User: A bacterial Nudix hydrolase domain-containing protein offers a surface where aromatic rings and prolines lie among arginines and lysines. How does a small helical binder cover the oily parts while accommodating the positive charges?

The target sequence: MTDKTSAGVLLFRRTNGETIEVLLGHMGGPFFARKDDGAWSIPKGEYEPELEDARAAASREFHEELGLFVPPGDWIPLGDVRYGSGRGKKTLTVWAVESDLDLTDMVPGTFEMEWPPRSGKQATFPEIDRADWFDLATAQQKLGTGQRPYLERLREHLAQA

The starting minibinder: MSPNELLLKYASKVFEFMEKNDDEEEGEEFVEKSMDDLSDEIEWLHGDEEYGISVDDVKDALKDAVEENYDDFEERKRKR

Co-folded model of the target and the binder:
Amino acid sequence: MTDKTSAGVLLFRRTNGETIEVLLGHMGGPFFARKDDGAWSIPKGEYEPELEDARAAASREFHEELGLFVPPGDWIPLGDVRYGSGRGKKTLTVWAVESDLDLTDMVPGTFEMEWPPRSGKQATFPEIDRADWFDLATAQQKLGTGQRPYLERLREHLAQA
Amino acid sequence: MSPNELLLKYASKVFEFMEKNDDEEEGEEFVEKSMDDLSDEIEWLHGDEEYGISVDDVKDALKDAVEENYDDFEERKRKR
Repeated sequence: MTDKTSAGVLLFRRTNGETIEVLLGHMGGPFFARKDDGAWSIPKGEYEPELEDARAAASREFHEELGLFVPPGDWIPLGDVRYGSGRGKKTLTVWAVESDLDLTDMVPGTFEMEWPPRSGKQATFPEIDRADWFDLATAQQKLGTGQRPYLERLREHLAQA
Repeated sequence: MSPNELLLKYASKVFEFMEKNDDEEEGEEFVEKSMDDLSDEIEWLHGDEEYGISVDDVKDALKDAVEENYDDFEERKRKR
């Protein structure tokens, strides 16, 4: 197994001037379509660090998954999270960007995989089948465990402003 | 490898096991027993690939997917 690198963008917004909400995408595909808690993710994707820098990859993957561009704004580095053990380690790098992005025109990117299992048939699924804004407490429950540190890092950054 | 691709590999292992251990059992009980028999292998494989998803959530998603596709599995067996 080889180490994998991914990069992503965590959009956040302020509602009523005080409540922080973040944009998460619900993982598409046949294993997650009916799942909720733990099945949401920061928009992100794998990239080859020898061919593309992490920030460029985060921007590209955001657009590929949602069909929307990362809005203009300062990119706040939230650093890396590493997970997995042994030879299968994965690293995710995330930036936060403040935005009130309108999701009305979202067009999910798609992927193909064999489905049903062992059928020999290929089926097409959305990468992100829906997206929504969650306050930080709710986002903690929606987000997969490995990405949860980014919520605290965002909170800490905003408290020090 | 995406979480869907990883879970597809696990689901394929479950159906492969069920094909080889096709006896008097069928339906949800056969799926549950097959999942139990493969439980340690799935936990070992996932432990190297924890992708923001707990082992319990992986097993739950896997069981649901196998159950949802069980009728297709049985039809393919009967046409052979």

Model: Comparing mutations helps to weigh those demands. Each design is built on the best so far, the template, and judged against it. All structures and outcomes here are computed predictions, with no experiment to confirm them.

User: The binder's Ile42, in helix 2, has no lasting contact with the target. Is I42F predicted to be neutral for binding?

Model: Yes, neutral. Phe42 makes no lasting contact either, which may be why the larger side chain adds nothing in this design. The starting sequence remains the template.

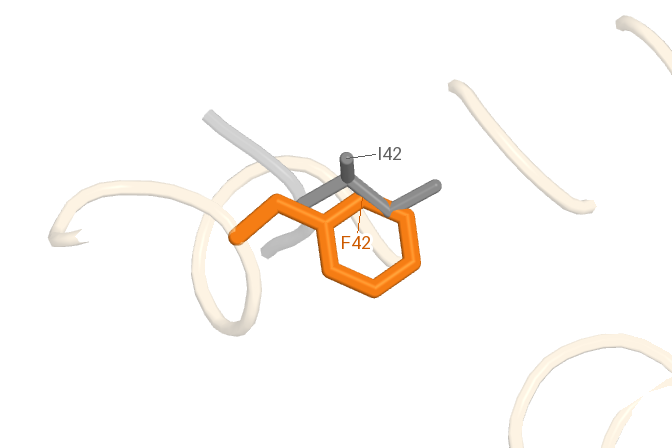
I42F is shown with the old side chain gray and the new one orange; target residues, blue in close-ups, are too distant to appear here. Dashes in these pictures mark polar contacts in a single prediction; only those that persist from model to model count as bonds in the text.

User: Glu16, in the binder's helix 1, rests against the target's Arg118. True or false: E16D would cost some predicted binding.

Model: False; modelled binding is retained. Asp16 forms a salt bridge with Arg118, so a shorter acid seems to suit this positive neighbor equally well. The template stays.

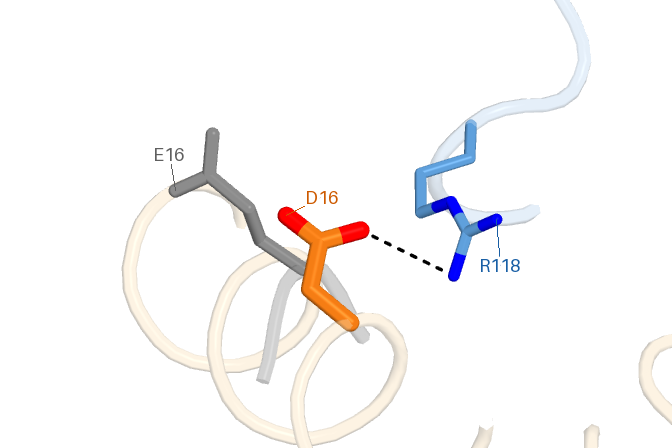
E16D is shown with the target's Arg118.

User: Leu8, in helix 1, nestles among the target's Phe31, Met113, Glu114, Trp115 and Pro117, while the binder's loop residue Asp48 grazes target Gly84 and Ser85. Do L8N and D48V together weaken or strengthen binding?

Model: Neither; predicted binding is steady, and the pair is not kept. The binder shifts, and Val48 has no consistent partner. Asn8 loses Pro117 but still touches Phe31, Met113 and Trp115, and hydrogen-bonds to the backbone of Glu114. That bond may offset the loss of hydrophobic surface.

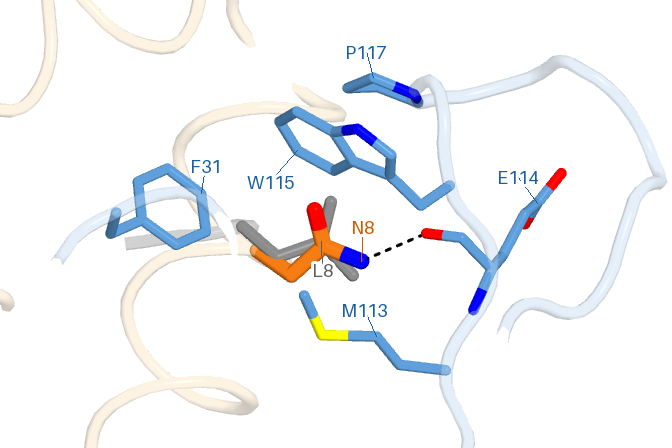
L8N is shown with the target's Phe31, Met113, Glu114, Trp115 and Pro117.

User: Take the same Leu8, in that largely hydrophobic patch. Is L8V a neutral change?

Model: No, it is predicted to be detrimental, so leucine stays. Val8 keeps the target's Met113 and Trp115 but loses Phe31, Glu114 and Pro117. Valine is shorter and branches close to the backbone, whereas leucine and asparagine branch one carbon farther out. Reach and shape therefore seem to matter more here than oiliness alone.

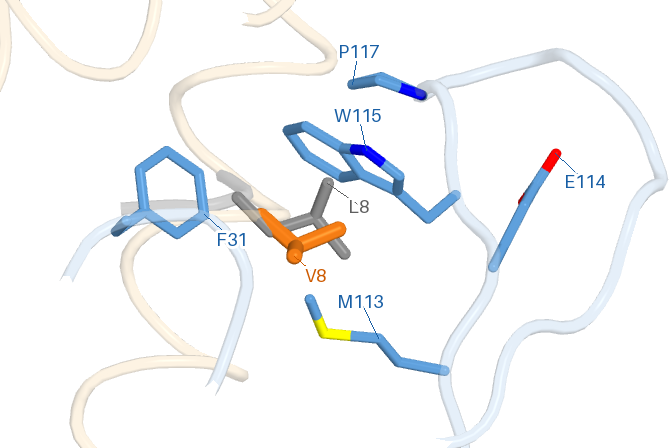
L8V appears with the target's Phe31, Met113, Glu114, Trp115 and Pro117.

User: True or false: D48V alone, replacing the aspartate that brushes target Gly84 and Ser85, would cost some binding.

Model: False; computed binding holds, and the template is unchanged. Val48 finds no stable contact, and the aspartate probably has little to lose. This also suggests that D48V is not masking a large effect of L8N in the paired design.

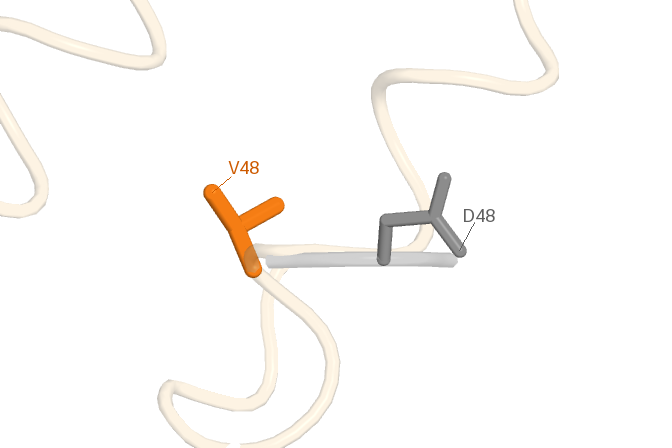
D48V is shown with the old binder laid onto the new pose and no target residue near enough to draw.

User: D48P changes that same lightly touching loop residue, and D60S removes a helix 3 acid that pairs with the target's Lys35. Do they weaken or strengthen binding?

Model: Neither, by prediction, so they are left behind. Pro48 has no regular contact, and Ser60 only skims Lys35. The salt bridge appears dispensable, perhaps because the binder's Asp64 also pairs with that lysine in the template.

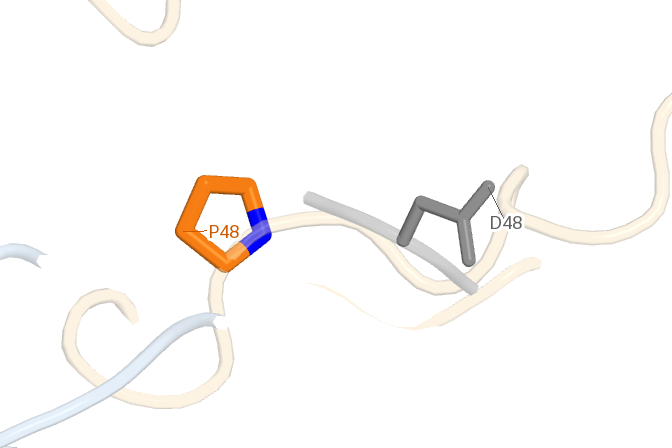
D48P is shown with the old binder overlaid on the new pose and no target residue within drawing range.

User: Ser12, in helix 1, lies against target Arg118. Is S12T neutral when combined with D60S, which again replaces an acid paired with target Lys35?

Model: Yes, the pair is predicted to be neutral and is not adopted. Thr12 still lies against Arg118, and Ser60 now hydrogen-bonds to Lys35. Small hydroxyl side chains seem adequate beside both charges.

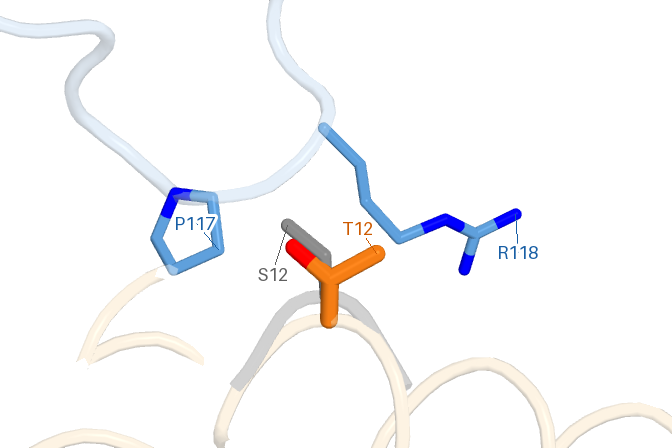
S12T is shown with the target's Pro117 and Arg118.

User: The binder's loop residue Glu49 forms a salt bridge with target Lys90. True or false: E49D would sacrifice some binding.

Model: False; binding is expected to hold, and the template stands. The shorter Asp49 gives up the bridge and only brushes the target's Tyr83 and Gly146. That bridge also vanishes in several other neutral designs, so it probably contributes little.

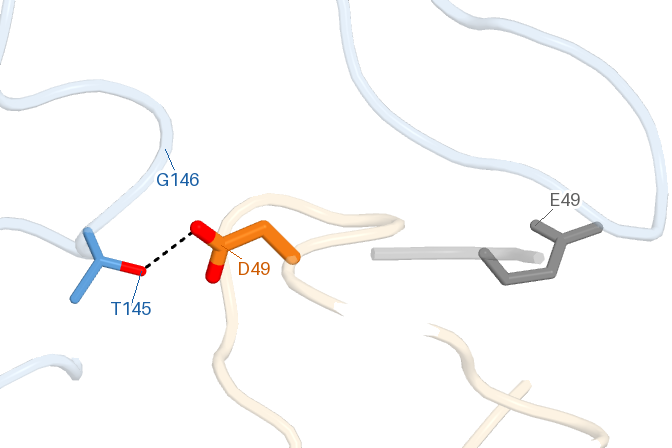
E49D is shown with the target's Thr145 and Gly146, with the old binder laid onto the new pose.

User: In helix 3, Asp64 pairs with target Lys35 and Glu68 with target Arg34. Do D64P and E68F weaken or strengthen binding?

Model: They weaken predicted binding and are dropped. Both salt bridges disappear and the binder shifts, with Pro64 against target Arg34 and Phe68 against target Pro116. The binder's Ala65 also leaves target Phe31, and its Asn69 leaves target Pro117. Proline lacks the backbone hydrogen that a helix uses for bonding, so distortion is plausible, as is a cost from the lost charges. Neither mutation can be blamed individually.

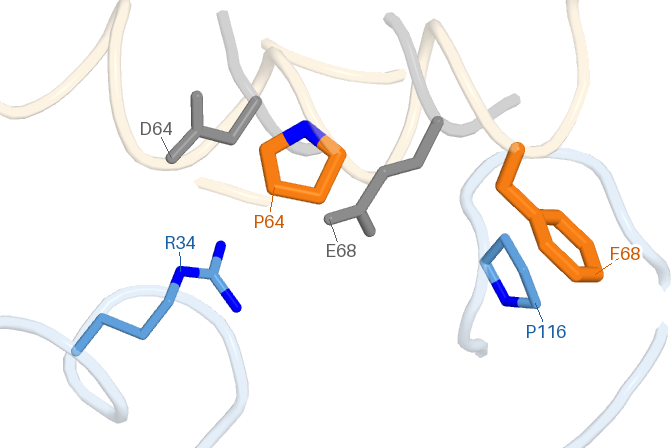
D64P and E68F are shown with the target's Arg34 and Pro116, with the old binder overlaid on the new pose.

User: In the binder's loop, Tyr51 leans on target Tyr83, and Asp48 grazes target Gly84 and Ser85. Are D48I and Y51R together neutral?

Model: Yes, neutral in the prediction, leaving the template as it is. Ile48 has no settled partner. Arg51 touches target Met27 and makes a backbone hydrogen bond with target Gly144, but sits near the like charge of target Lys44. The binder's Glu50 pairs with that lysine, so gains and penalties may cancel.

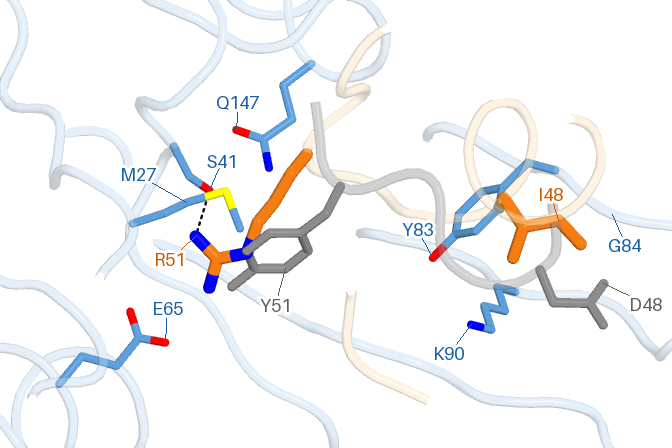
Y51R and D48I are shown with the target's Met27, Ser41, Glu65, Tyr83, Gly84, Lys90 and Gln147, with the old binder laid onto the new pose.

User: Asp72, in helix 3, just reaches target Pro116. True or false: D72E would cost some binding.

Model: False; modelled binding is about the same, and aspartate stays. The longer Glu72 forms a salt bridge with target Lys121. Surface ion pairs compete with water, which may explain the lack of benefit.

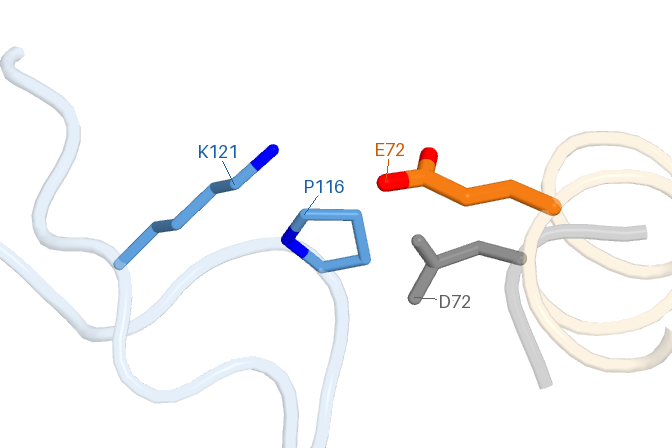
D72E is shown with the target's Pro116 and Lys121.

User: His46, in helix 2, has no persistent target contact. Does H46F weaken or strengthen binding?

Model: It strengthens predicted binding, and this design becomes the template. Phe46 has no persistent target contact either. Elsewhere, the binder's Phe15 and Glu19 settle against target Arg118, and its Glu49 against target Tyr83. Similar changes occur in neutral designs, so the contacts do not explain the gain. Better packing within the binder is one possibility.

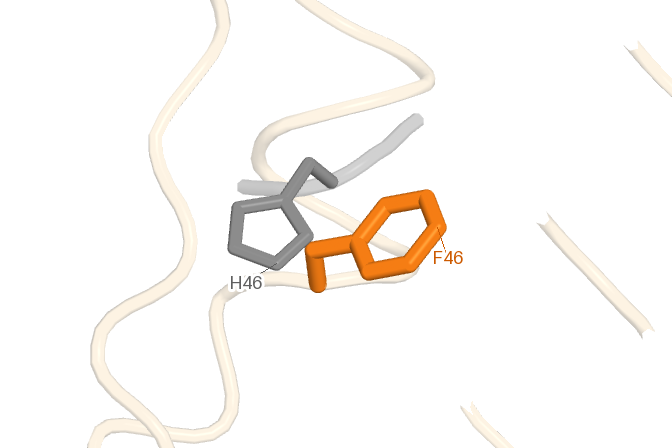
H46F is shown with no target residue close enough to draw.

User: Also in helix 2, Leu38 has no regular target contact, while Trp44 rests on the target's Met1 and Arg87. Is adding L38F and W44E a neutral change?

Model: No, it is predicted to be beneficial, and both join H46F in the template. Neither new side chain holds a target contact. The binder's Leu8 gains target Phe31, and its Gly52 makes a backbone hydrogen bond with target Gly38, while its Pro3 and Asn4 leave target Phe32. The benefit may come indirectly from how the binder sits, and cannot be assigned to either mutation.

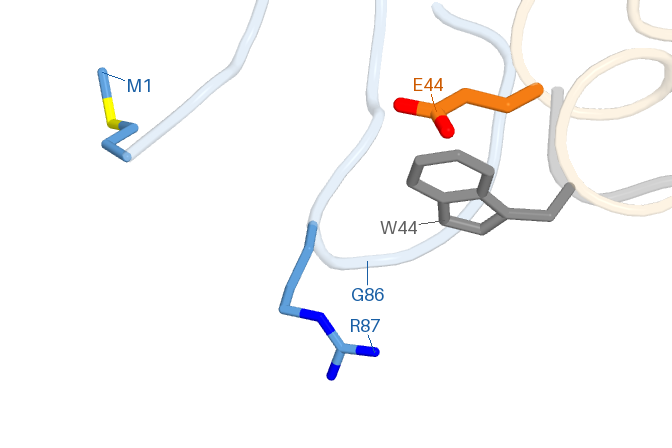
W44E is shown with the target's Met1, Gly86 and Arg87.

User: In this template, Ile42 still lacks a lasting target contact. True or false: I42F would cost some binding here.

Model: False; predicted binding improves greatly, and I42F enters the template. Phe42 now presses against the target's Phe31. The binder's Pro3 also gains that ring, while its Leu8 and Ala11 lose it. The same mutation is neutral in the starting design, so the other helix 2 changes probably position Phe42 where one aromatic ring can meet another.

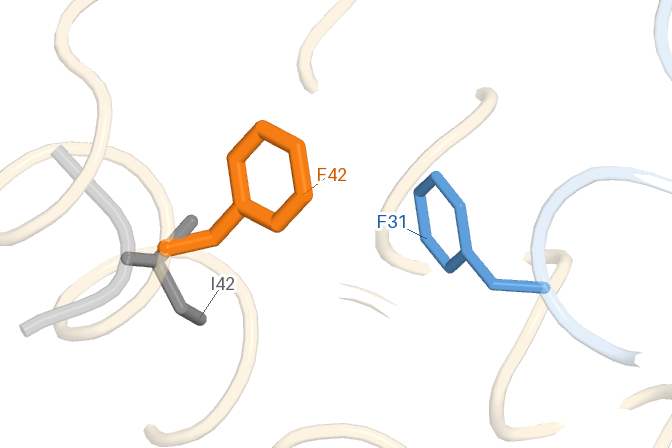
I42F is shown with the target's Phe31.

User: Arg80, at the binder's tail, has no stable target contact. Does R80K weaken or strengthen binding?

Model: Neither; computed binding is steady, and arginine stays. Lys80 likewise has no stable partner and carries the same charge, so the target probably experiences little difference.

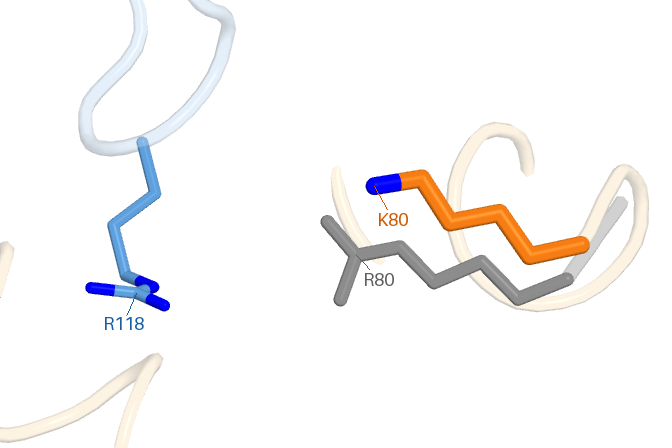
R80K is shown with the target's Arg118.

User: Which design ranks best overall?

Model: The one carrying L38F, I42F, W44E and H46F. Its predicted binding is far better than that of the start, and its interface is modelled with confidence.

Its sequence: MSPNELLLKYASKVFEFMEKNDDEEEGEEFVEKSMDDFSDEFEELFGDEEYGISVDDVKDALKDAVEENYDDFEERKRKR

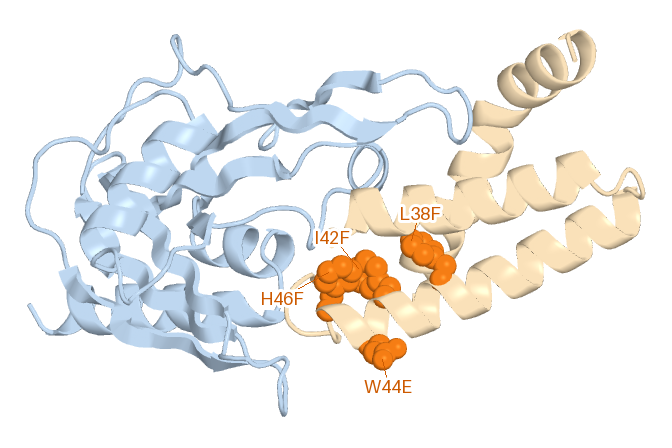
The whole final complex is shown with the target pale blue, the binder pale orange and the side chains that differ from the start as orange spheres.

User: What does this target want from a binder?

Model: The predictions favor a hydrophobic enclosure for the target's Phe31, built from the binder's aromatic Phe38 and Phe42 together with Pro3, Leu7, Ile53, Val58 and Ala61. Context matters: Phe42 helps in the design that already has the other helix 2 mutations, and Phe46 helps without a lasting target contact.

Along the target's loop from Met113 to Pro117, they favor a side chain with leucine's reach at binder position 8. The binder's Asn4 and its loop residues Glu49 and Gly52 hydrogen-bond to the target's backbone. Acids meet the surrounding charges, with binder Glu16 and Glu19 at target Arg118, binder Glu68 at target Arg34, and binder Glu50 at target Lys90, although individual salt bridges often come and go with little predicted effect.

Binder positions 48 and 60 appear tolerant of the changes tried. The predictions argue against a short, branched valine at position 8, and against replacing the helix 3 acids at 64 and 68 with proline and phenylalanine together.